# Mutating a minibinder against a universal stress protein

The target is a universal stress protein from Thermithiobacillus.

Target sequence: MGSLFSHVLVPVDFSAHSERAALRGAILAQQMQAQLTLVHVFSPEFIHPYPEMVGEMMPPVMVDLGDQLRASAERGIQALADRLRQRHPDLRAEIIESTDRTGSAIVDFAGRIQADLIVIGSHGHSGLGRLLLGSTTDRVVHEAPCAVLVVK

Starting binder sequence: DMNSAYKEQLDIIINYLKKRIKYVIKKLKSGGSNQKLFLKYLKYLRSLLKEYYKMRRKWNREHGEEDEDEEDEEDEEEIDEKIKIIEELVN

Here is the predicted structure of the unmutated complex.
């Protein structure tokens, strides 16, 4: 006899569509008295596909890219969280680092925090046809261990 | 503002890629071992930079900041020209 959902996870990539998804997720979590977690997946490893070269090609000034991106992501997710805290004061905002694809990282994280709903953004319909899902969203829909709500 | 955070990340990545490409070109011009592997890495970095410039052009169009796009296009052409020269030297 609990609520329909207990823990809502919202992946964010700081685009307009992920902001719409976060607002919708926050409203749903508030109405259901569910926990709300925002997550941003940080994956800088795509820049260095040749690990045997990294030491020789990585002078010290270049190794702080991860720190810069993480700091920027932290500012972004906290700004979004602050705007949503009027609806959901106890929401959590997380940044996770992954060497895996973003969709797989989201699915794994949802399992770890026992989220039972993922609210994730999508592209809208194009003039030539429907753009149903991006590759990240498509993977989440197919692989998630829980319900997925796609926000257009 | 979330749009500002997205743009900030694009700028960070683009600036890093530009510095990395410049460094790899300098290493290739000085000669040494593994030049074919470094050239392959350089081409990969160039392909990444082009994708991120494309994303920045889209953001700039949506926010009326298209002046930056001309500079980015000139940079892409300059890098492609330098890579062509380096490819001839390595081969």
């Amino acid at each position: 006899m609990g609520s329909l959902f207990s823990h809502v996870l919202v992946p964010v990539d700081f685009s307009a569509h992920s902001e719409r998804a976060a607002l919708r997720g926050a409203i749903l979590a508030q109405q259901m008295q569910a926990q709300l977690t925002l997550v941003h997946v940080f994956s800088p490893e795509f820049i260095h596909p040749y690990p045997e070269m990294v030491g020789e090609m990585m002078p010290p000034v270049m190794v702080d890219l991860g720190d810069q991106l993480r700091a920027s992501a932290e500012r972004g997710i906290q700004a979004l969280a602050d705007r949503l805290r009027q609806r959901h004061p106890d929401l959590r905002a997380e940044i996770i680092e992954s060497t895996d694809r973003t969709g797989s990282a989201i699915v794994d994280f949802a399992g770890r925090i026992q989220a039972d709903l993922i609210v994730i953004g999508s592209h809208g319909h194009s003039g030539l046809g429907r753009l149903l899902l991006g590759s990240t969203t498509d993977r989440v829909v197919h692989e998630a261990p829980c319900a997925v709500l796609v926000v257009k | 503002d979330m749009n500002s955070a997205y743009k900030e990340q694009l700028d960070i990545i683009i600036n890093y890629l530009k510095k990395r490409i410049k460094y790899v070109i300098k290493k290739l011009k000085s000669g040494g071992s593994n030049q074919k592997l470094f050239l392959k890495y350089l081409k990969y970095l160039r392909s990444l930079l082009k994708e991120y410039y494309k994303m920045r052009r889209k953001w700039n169009r949506e926010h009326g900041e298209e002046d930056e796009d001309e500079e980015d296009e000139e940079d892409e052409e300059e890098i492609d020209e330098k890579i062509k020269i380096i490819e001839e030297l390595v081969n």

All structures and binding outcomes here are computational predictions, and none has been measured.

## 1. F38Y and Y44H

In the binder's second helix, Phe38 rests against target Met53, Glu56 and Met57, while Tyr44 touches target Pro49 and hydrogen-bonds to Phe46's backbone. Are F38Y and Y44H tolerated without loss of predicted affinity?

Yes, it is about unchanged, and the starting design remains the baseline. Tyr38 keeps both methionines and hydrogen-bonds to Glu56; His44 loses the backbone bond and meets target Tyr50. Gain and loss may cancel.

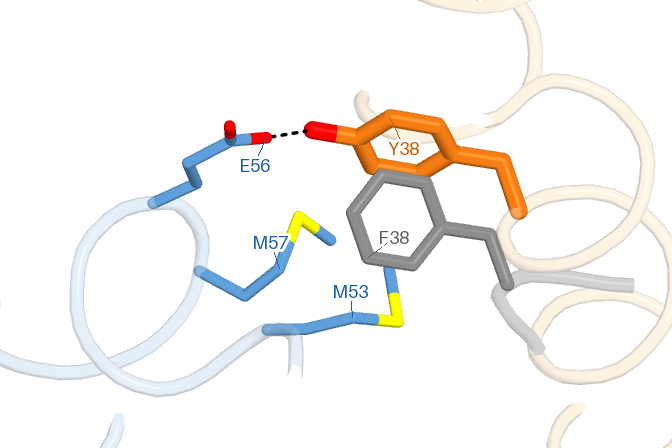
F38Y beside target Met53, Glu56 and Met57, with the old side chain gray, the new one orange and target residues blue. Only one of the repeated predictions is pictured each time, with dashes for its possible hydrogen bonds; only those that persist from model to model count as bonds in the text.

## 2. Q9K and I13M

In the binder's first helix, Gln9 and Ile13 both contact target Leu69, and Gln9 also reaches Phe14. Would Q9K with I13M change predicted binding?

Yes, it becomes far weaker, so neither is kept. No reliable pose emerges. Burying lysine's charge among hydrophobic residues could be costly, but methionine may share the blame.

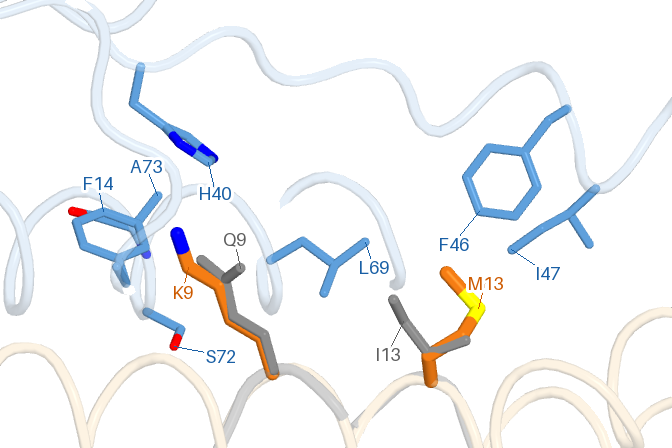
Q9K and I13M laid onto the earlier pose, near target Phe14, His40 and Leu69.

## 3. M2S and Y52M

Binder Met2 lies against target Phe14, Glu19 and Leu80; binder Tyr52 touches target Phe46. Is M2S with Y52M predicted to be beneficial, detrimental or neutral?

Beneficial, and this becomes the baseline. Ser2 hydrogen-bonds to target Glu19 and Arg83, Met52 settles against target Leu128 and Leu131, and binder Leu17 reaches target Ile47. Both new side chains suit their neighbors, so neither can take sole credit.

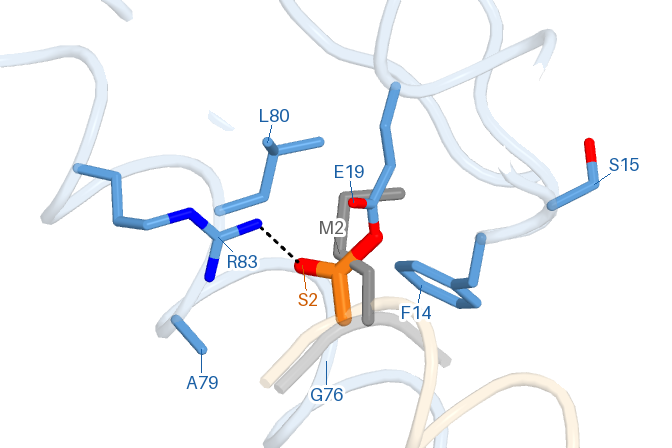
M2S near target Phe14, Glu19, Leu80 and Arg83.

## 4. I13E

Binder Ile13 sits against target Phe46 and Leu69. Is the I13E design a stronger or weaker predicted binder than the baseline?

Far weaker, and it is dropped. Glu13 retains Leu69 and hydrogen-bonds to target Leu128's backbone, but binder Tyr16 and Leu17 lose contacts with target His48 and Ile47. One hydrogen bond probably cannot repay burying a carboxylate in this hydrophobic patch.

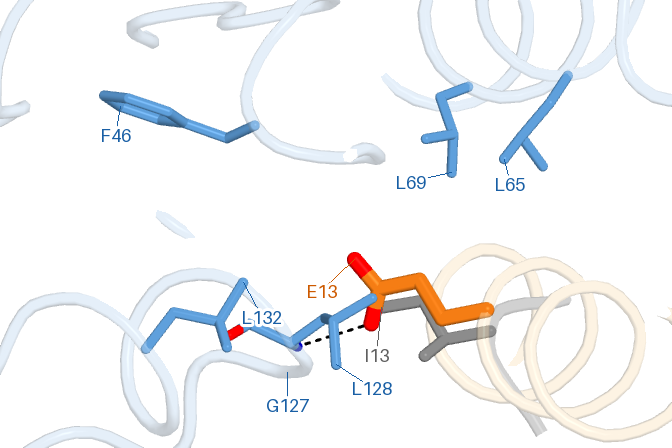
I13E among target Phe46, Leu69, Gly127 and Leu128.

## 5. Y23I and E51W

Binder Tyr23 covers target Met57, Pro59 and Met62, and binder Glu51 touches target Leu131. Can Y23I and E51W be made without sacrificing predicted affinity?

No, it falls, and the baseline stands. Ile23 has no lasting partner, and Trp51 only grazes target Ser126, Gly127 and Arg130. Isoleucine may be too short to replace the ring, although either mutation could be responsible.

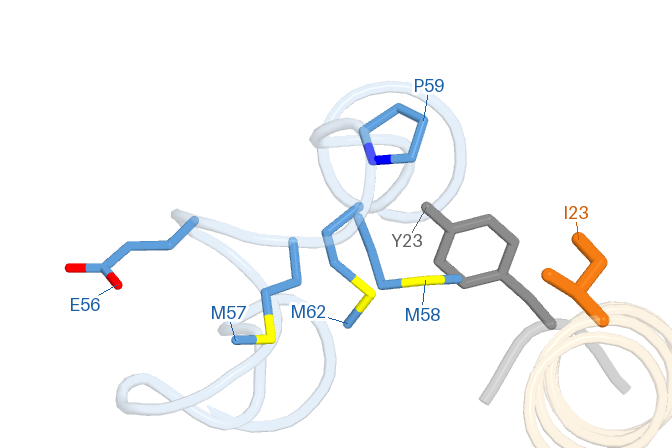
Y23I near target Met57, Pro59 and Met62.

## 6. Q9F and K27F

Binder Gln9 contacts target Phe14 and Leu69, whereas binder Lys27 has no regular partner. Would the design with Q9F and K27F bind any differently in the model?

Yes, far more weakly, and it is discarded. With no dependable pose, the cause is uncertain. Position 9 is the likelier suspect because it faces the target, where a rigid ring may not fit.

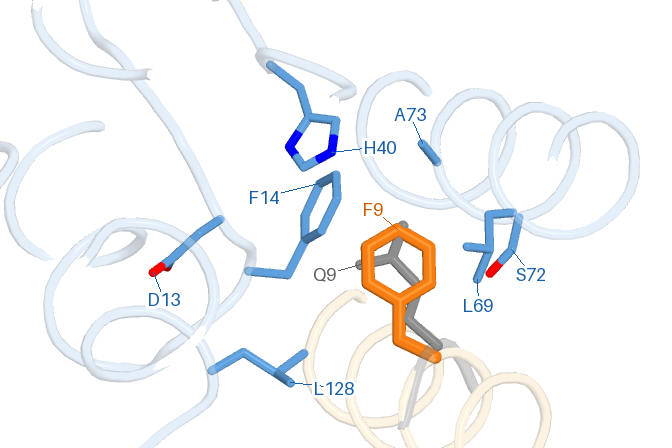
Q9F near target Phe14, His40, Leu69 and Ser72.

## 7. D1E and F38K

Binder Asp1 lies near the like-charged target Glu19, and binder Phe38 meets target Met53, Glu56 and Met57. Should D1E with F38K help, harm or leave predicted binding alone?

The pair is neutral and is not adopted. Glu1 brushes target Arg83. Lys38 keeps both methionines and forms a salt bridge with Glu56, suggesting that a long aliphatic stem can substitute for the ring.

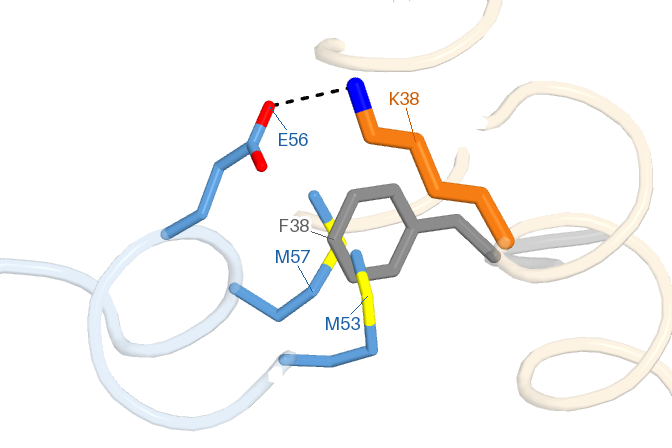
F38K beside target Met53, Glu56 and Met57.

## 8. D1E and S33N

Binder Asp1 again starts near target Glu19, while Ser33, in a binder loop, makes no consistent contact. Do D1E and S33N give a stronger or weaker predicted binder?

Neither, so the baseline stays. Glu1 again only skims target Arg83, and Asn33 finds no partner. Both positions appear too peripheral for these conservative mutations to matter.

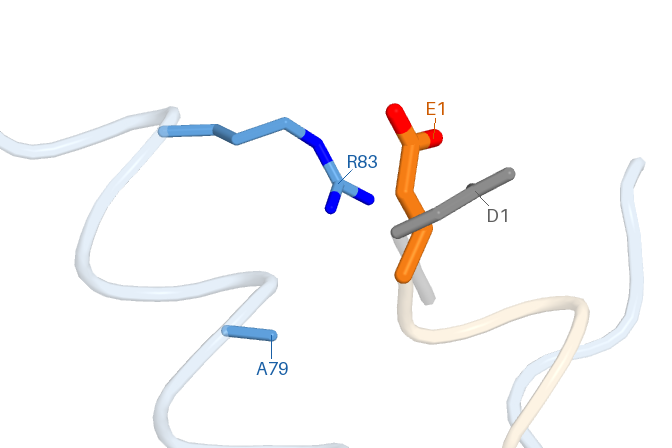
D1E near target Ala79 and Arg83.

## 9. Y6I and E8Y

Binder Tyr6 touches target Phe14 and Leu128. Binder Glu8 hydrogen-bonds to target Ser72 and forms a salt bridge with Arg75. Does predicted affinity survive Y6I and E8Y?

No, it drops sharply, and both are rejected. The model finds no convincing pose. Removing an aromatic contact and a charge pair together may unseat the first helix.

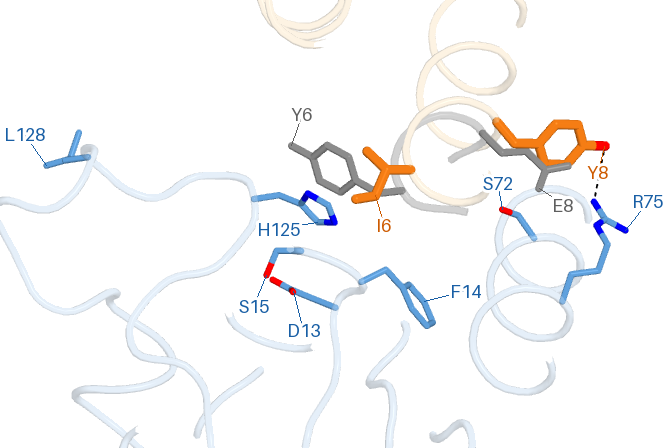
Y6I and E8Y near target Phe14, Ser72, Arg75 and Leu128.

## 10. Y16K

Binder Tyr16 leans on target Ile47 and Leu65 and hydrogen-bonds to His48. Would Y16K alter predicted binding?

Yes, it weakens greatly, and Tyr16 stays. No trustworthy pose remains to inspect, but a charged amine is plausibly a poor match for these hydrophobic neighbors.

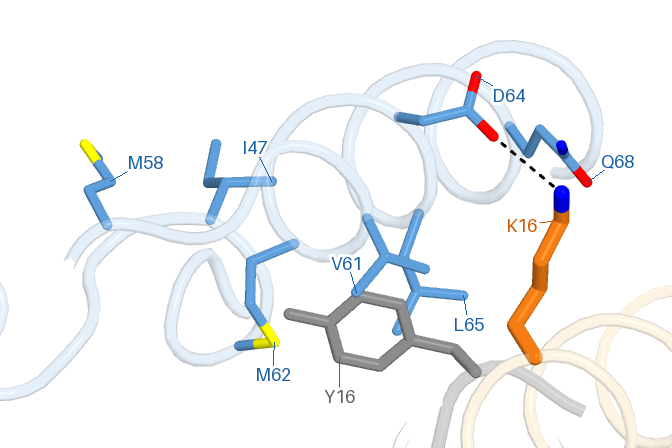
Y16K near target Ile47, Val61, Met62 and Leu65.

## 11. R20L

Binder Arg20 touches target Met58 and hydrogen-bonds to Met57's backbone. Is R20L expected to be beneficial, detrimental or neutral?

Beneficial, making this the new baseline. Leu20 rests on target Pro59, and binder Asn34 gains a hydrogen bond to target Glu56. This stretch of methionines and proline apparently prefers a nonpolar partner, even at the cost of arginine's hydrogen bond.

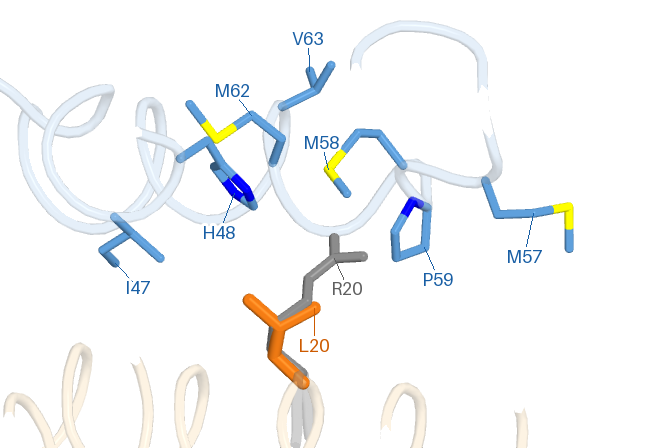
R20L near target Met57, Met58, Pro59 and Met62.

## 12. L10M

Binder Leu10 makes no sustained contact with the target. Is the L10M design predicted to bind more or less strongly than the baseline?

About equally, so it is not retained. Met10 also stays off the target. A few packing contacts appear elsewhere and binder Asn34 loses its hydrogen bond, with little net effect.

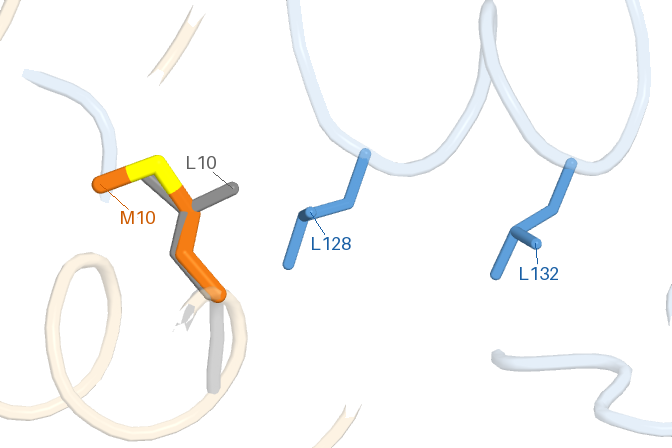
L10M near target Leu128 and Leu132.

## 13. Q9N and L37F

Binder Gln9 touches target Leu69 and Leu133 and hydrogen-bonds to Leu69's backbone. Binder Leu37 meets target Glu52 and Met53. Are Q9N and L37F tolerated without a predicted loss?

No, modelled affinity declines, and neither is kept. Asn9 still touches Leu69 but loses Leu133 and bonds to target Ser72 instead; Phe37 meets target Tyr50 and Met53. Glutamine's extra reach may matter, though the phenylalanine could also contribute.

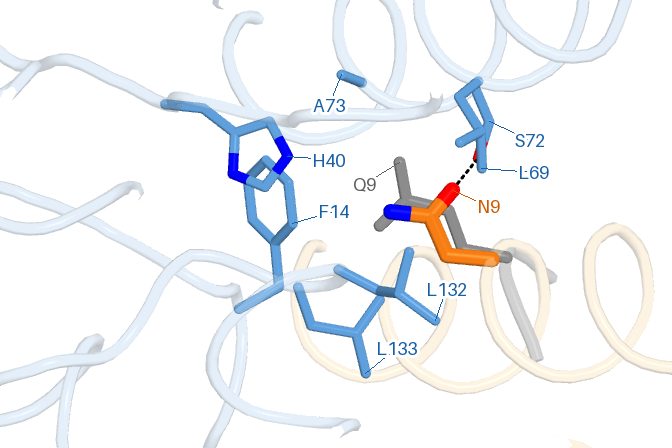
Q9N near target Leu69, Ser72 and Leu133.

## 14. I13F and K40N

Binder Ile13 contacts target Leu69 and Leu132, and binder Lys40 lies along target Tyr50. Would I13F with K40N make a difference to predicted binding?

Yes, it is much weaker, and the baseline holds. Phe13 shifts to target Ile47, Leu65 and Leu128, binder Tyr16 and Leu17 lose contacts, and Asn40 scarcely reaches Tyr50. Position 13 may need the right shape as well as hydrophobicity, but its effect is not isolated.

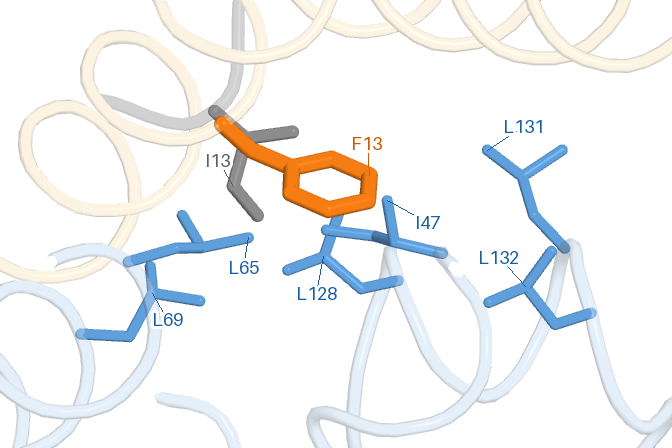
I13F among target Ile47, Leu65, Leu69 and Leu128.

## 15. S2T

Binder Ser2 hydrogen-bonds to target Glu19 and Arg83. Is S2T beneficial, detrimental or neutral in the prediction?

Neutral, and serine stays. Thr2 holds no persistent contact, which suggests that those hydrogen bonds at the helix tip contribute little.

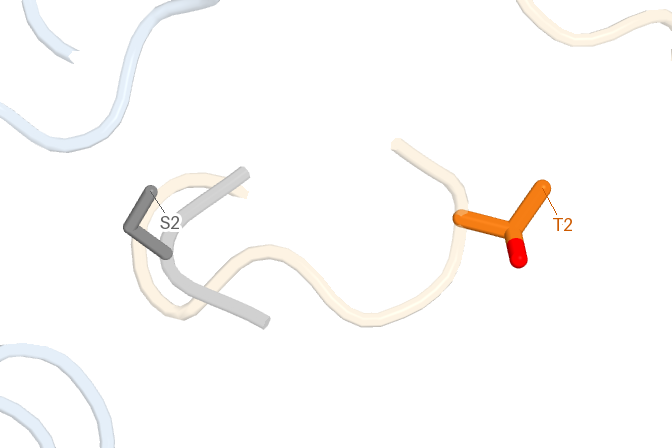
S2T with the old binder laid onto the new pose, where no target residue is close enough to be drawn.

## 16. Y16T and S30A

Binder Tyr16 contacts target Ile47, Val61, Met62 and Leu65 and hydrogen-bonds to His48; binder Ser30 has no stable partner. Do Y16T and S30A strengthen or weaken predicted binding?

They strengthen it, and both enter the baseline. Thr16 keeps Ile47, Val61 and Leu65, binder Leu20 gains Val61, and Ala30 remains off the target. A compact side chain may allow closer packing, although alanine could also help by favoring the helix. The ring proves dispensable here, so Y16K probably suffers from its charge.

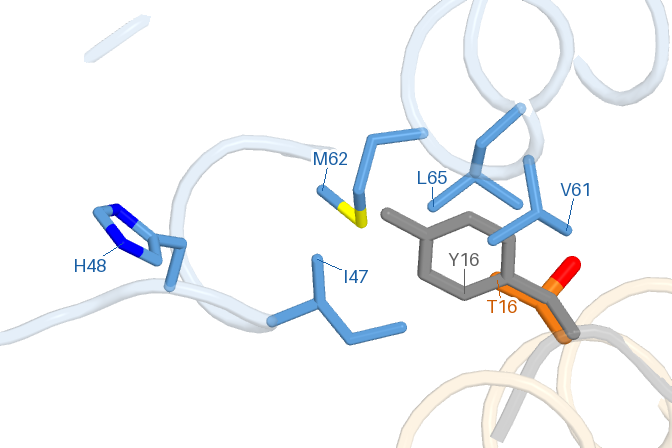
Y16T near target Ile47, His48, Val61 and Leu65.

## 17. E8Y and L37S

Binder Glu8 bonds to target Ser72 and Arg75, while binder Leu37 touches target Glu52 and Met53. Is predicted affinity preserved with E8Y and L37S?

No, it falls steeply, and both are dropped. Tyr8 touches the same residues without the hydrogen bond or salt bridge, Ser37 keeps only Met53, and binder Gln9 loses its bond to target Leu69. Both designs containing E8Y fare badly, implicating Glu8, though neither tests it alone.

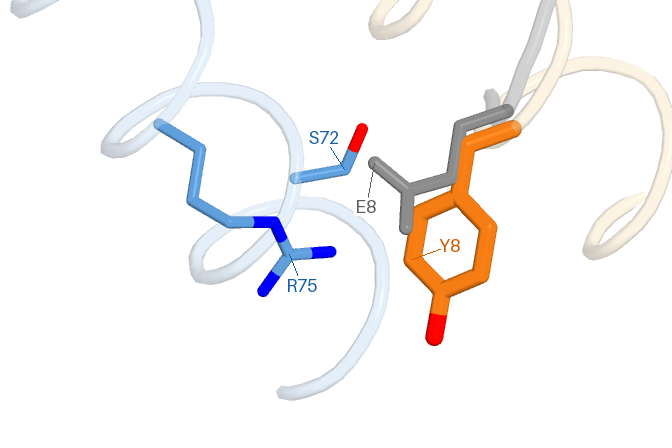
E8Y beside target Ser72 and Arg75.

## The resulting binder

Design 16 is the best overall. It carries M2S, Y16T, R20L, S30A and Y52M, and is predicted to bind far better than the starting design, with a confidently modelled interface.

Final sequence: DSNSAYKEQLDIIINTLKKLIKYVIKKLKAGGSNQKLFLKYLKYLRSLLKEMYKMRRKWNREHGEEDEDEEDEEDEEEIDEKIKIIEELVN

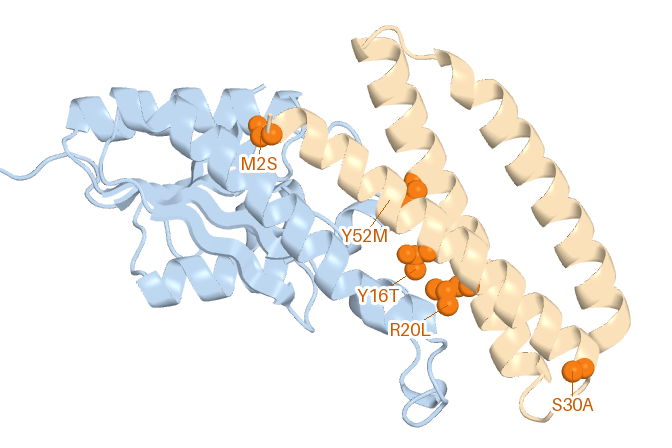
The final complex, with the target pale blue, the binder pale orange and side chains that differ from the start as orange spheres.

## What this target wants

The predictions favor a largely hydrophobic first helix on the binder: Ile13 against target Leu69, Leu132 and Leu133, compact Thr16 against Ile47, Val61 and Leu65, and nonpolar Leu20 and aromatic Tyr23 against Pro59. They also support keeping two polar binder residues, Glu8 for target Ser72 and Arg75, and Gln9 for His40 and the Leu69 backbone, although this evidence comes from paired mutations.

In the binder's second helix, the favored design sets Leu37, Tyr41 and Tyr44 against the target stretch from Phe46 to Met53. Binder positions 1, 2, 10, 33 and 38 accept the alternatives tried in the later, neutral designs.

The clearest things to avoid, according to the predictions, are glutamate at binder position 13 and lysine at 16, while arginine at 20 does less well than leucine. Bulky rings at 8, 9 and 13 appear only in designs with much weaker predicted binding.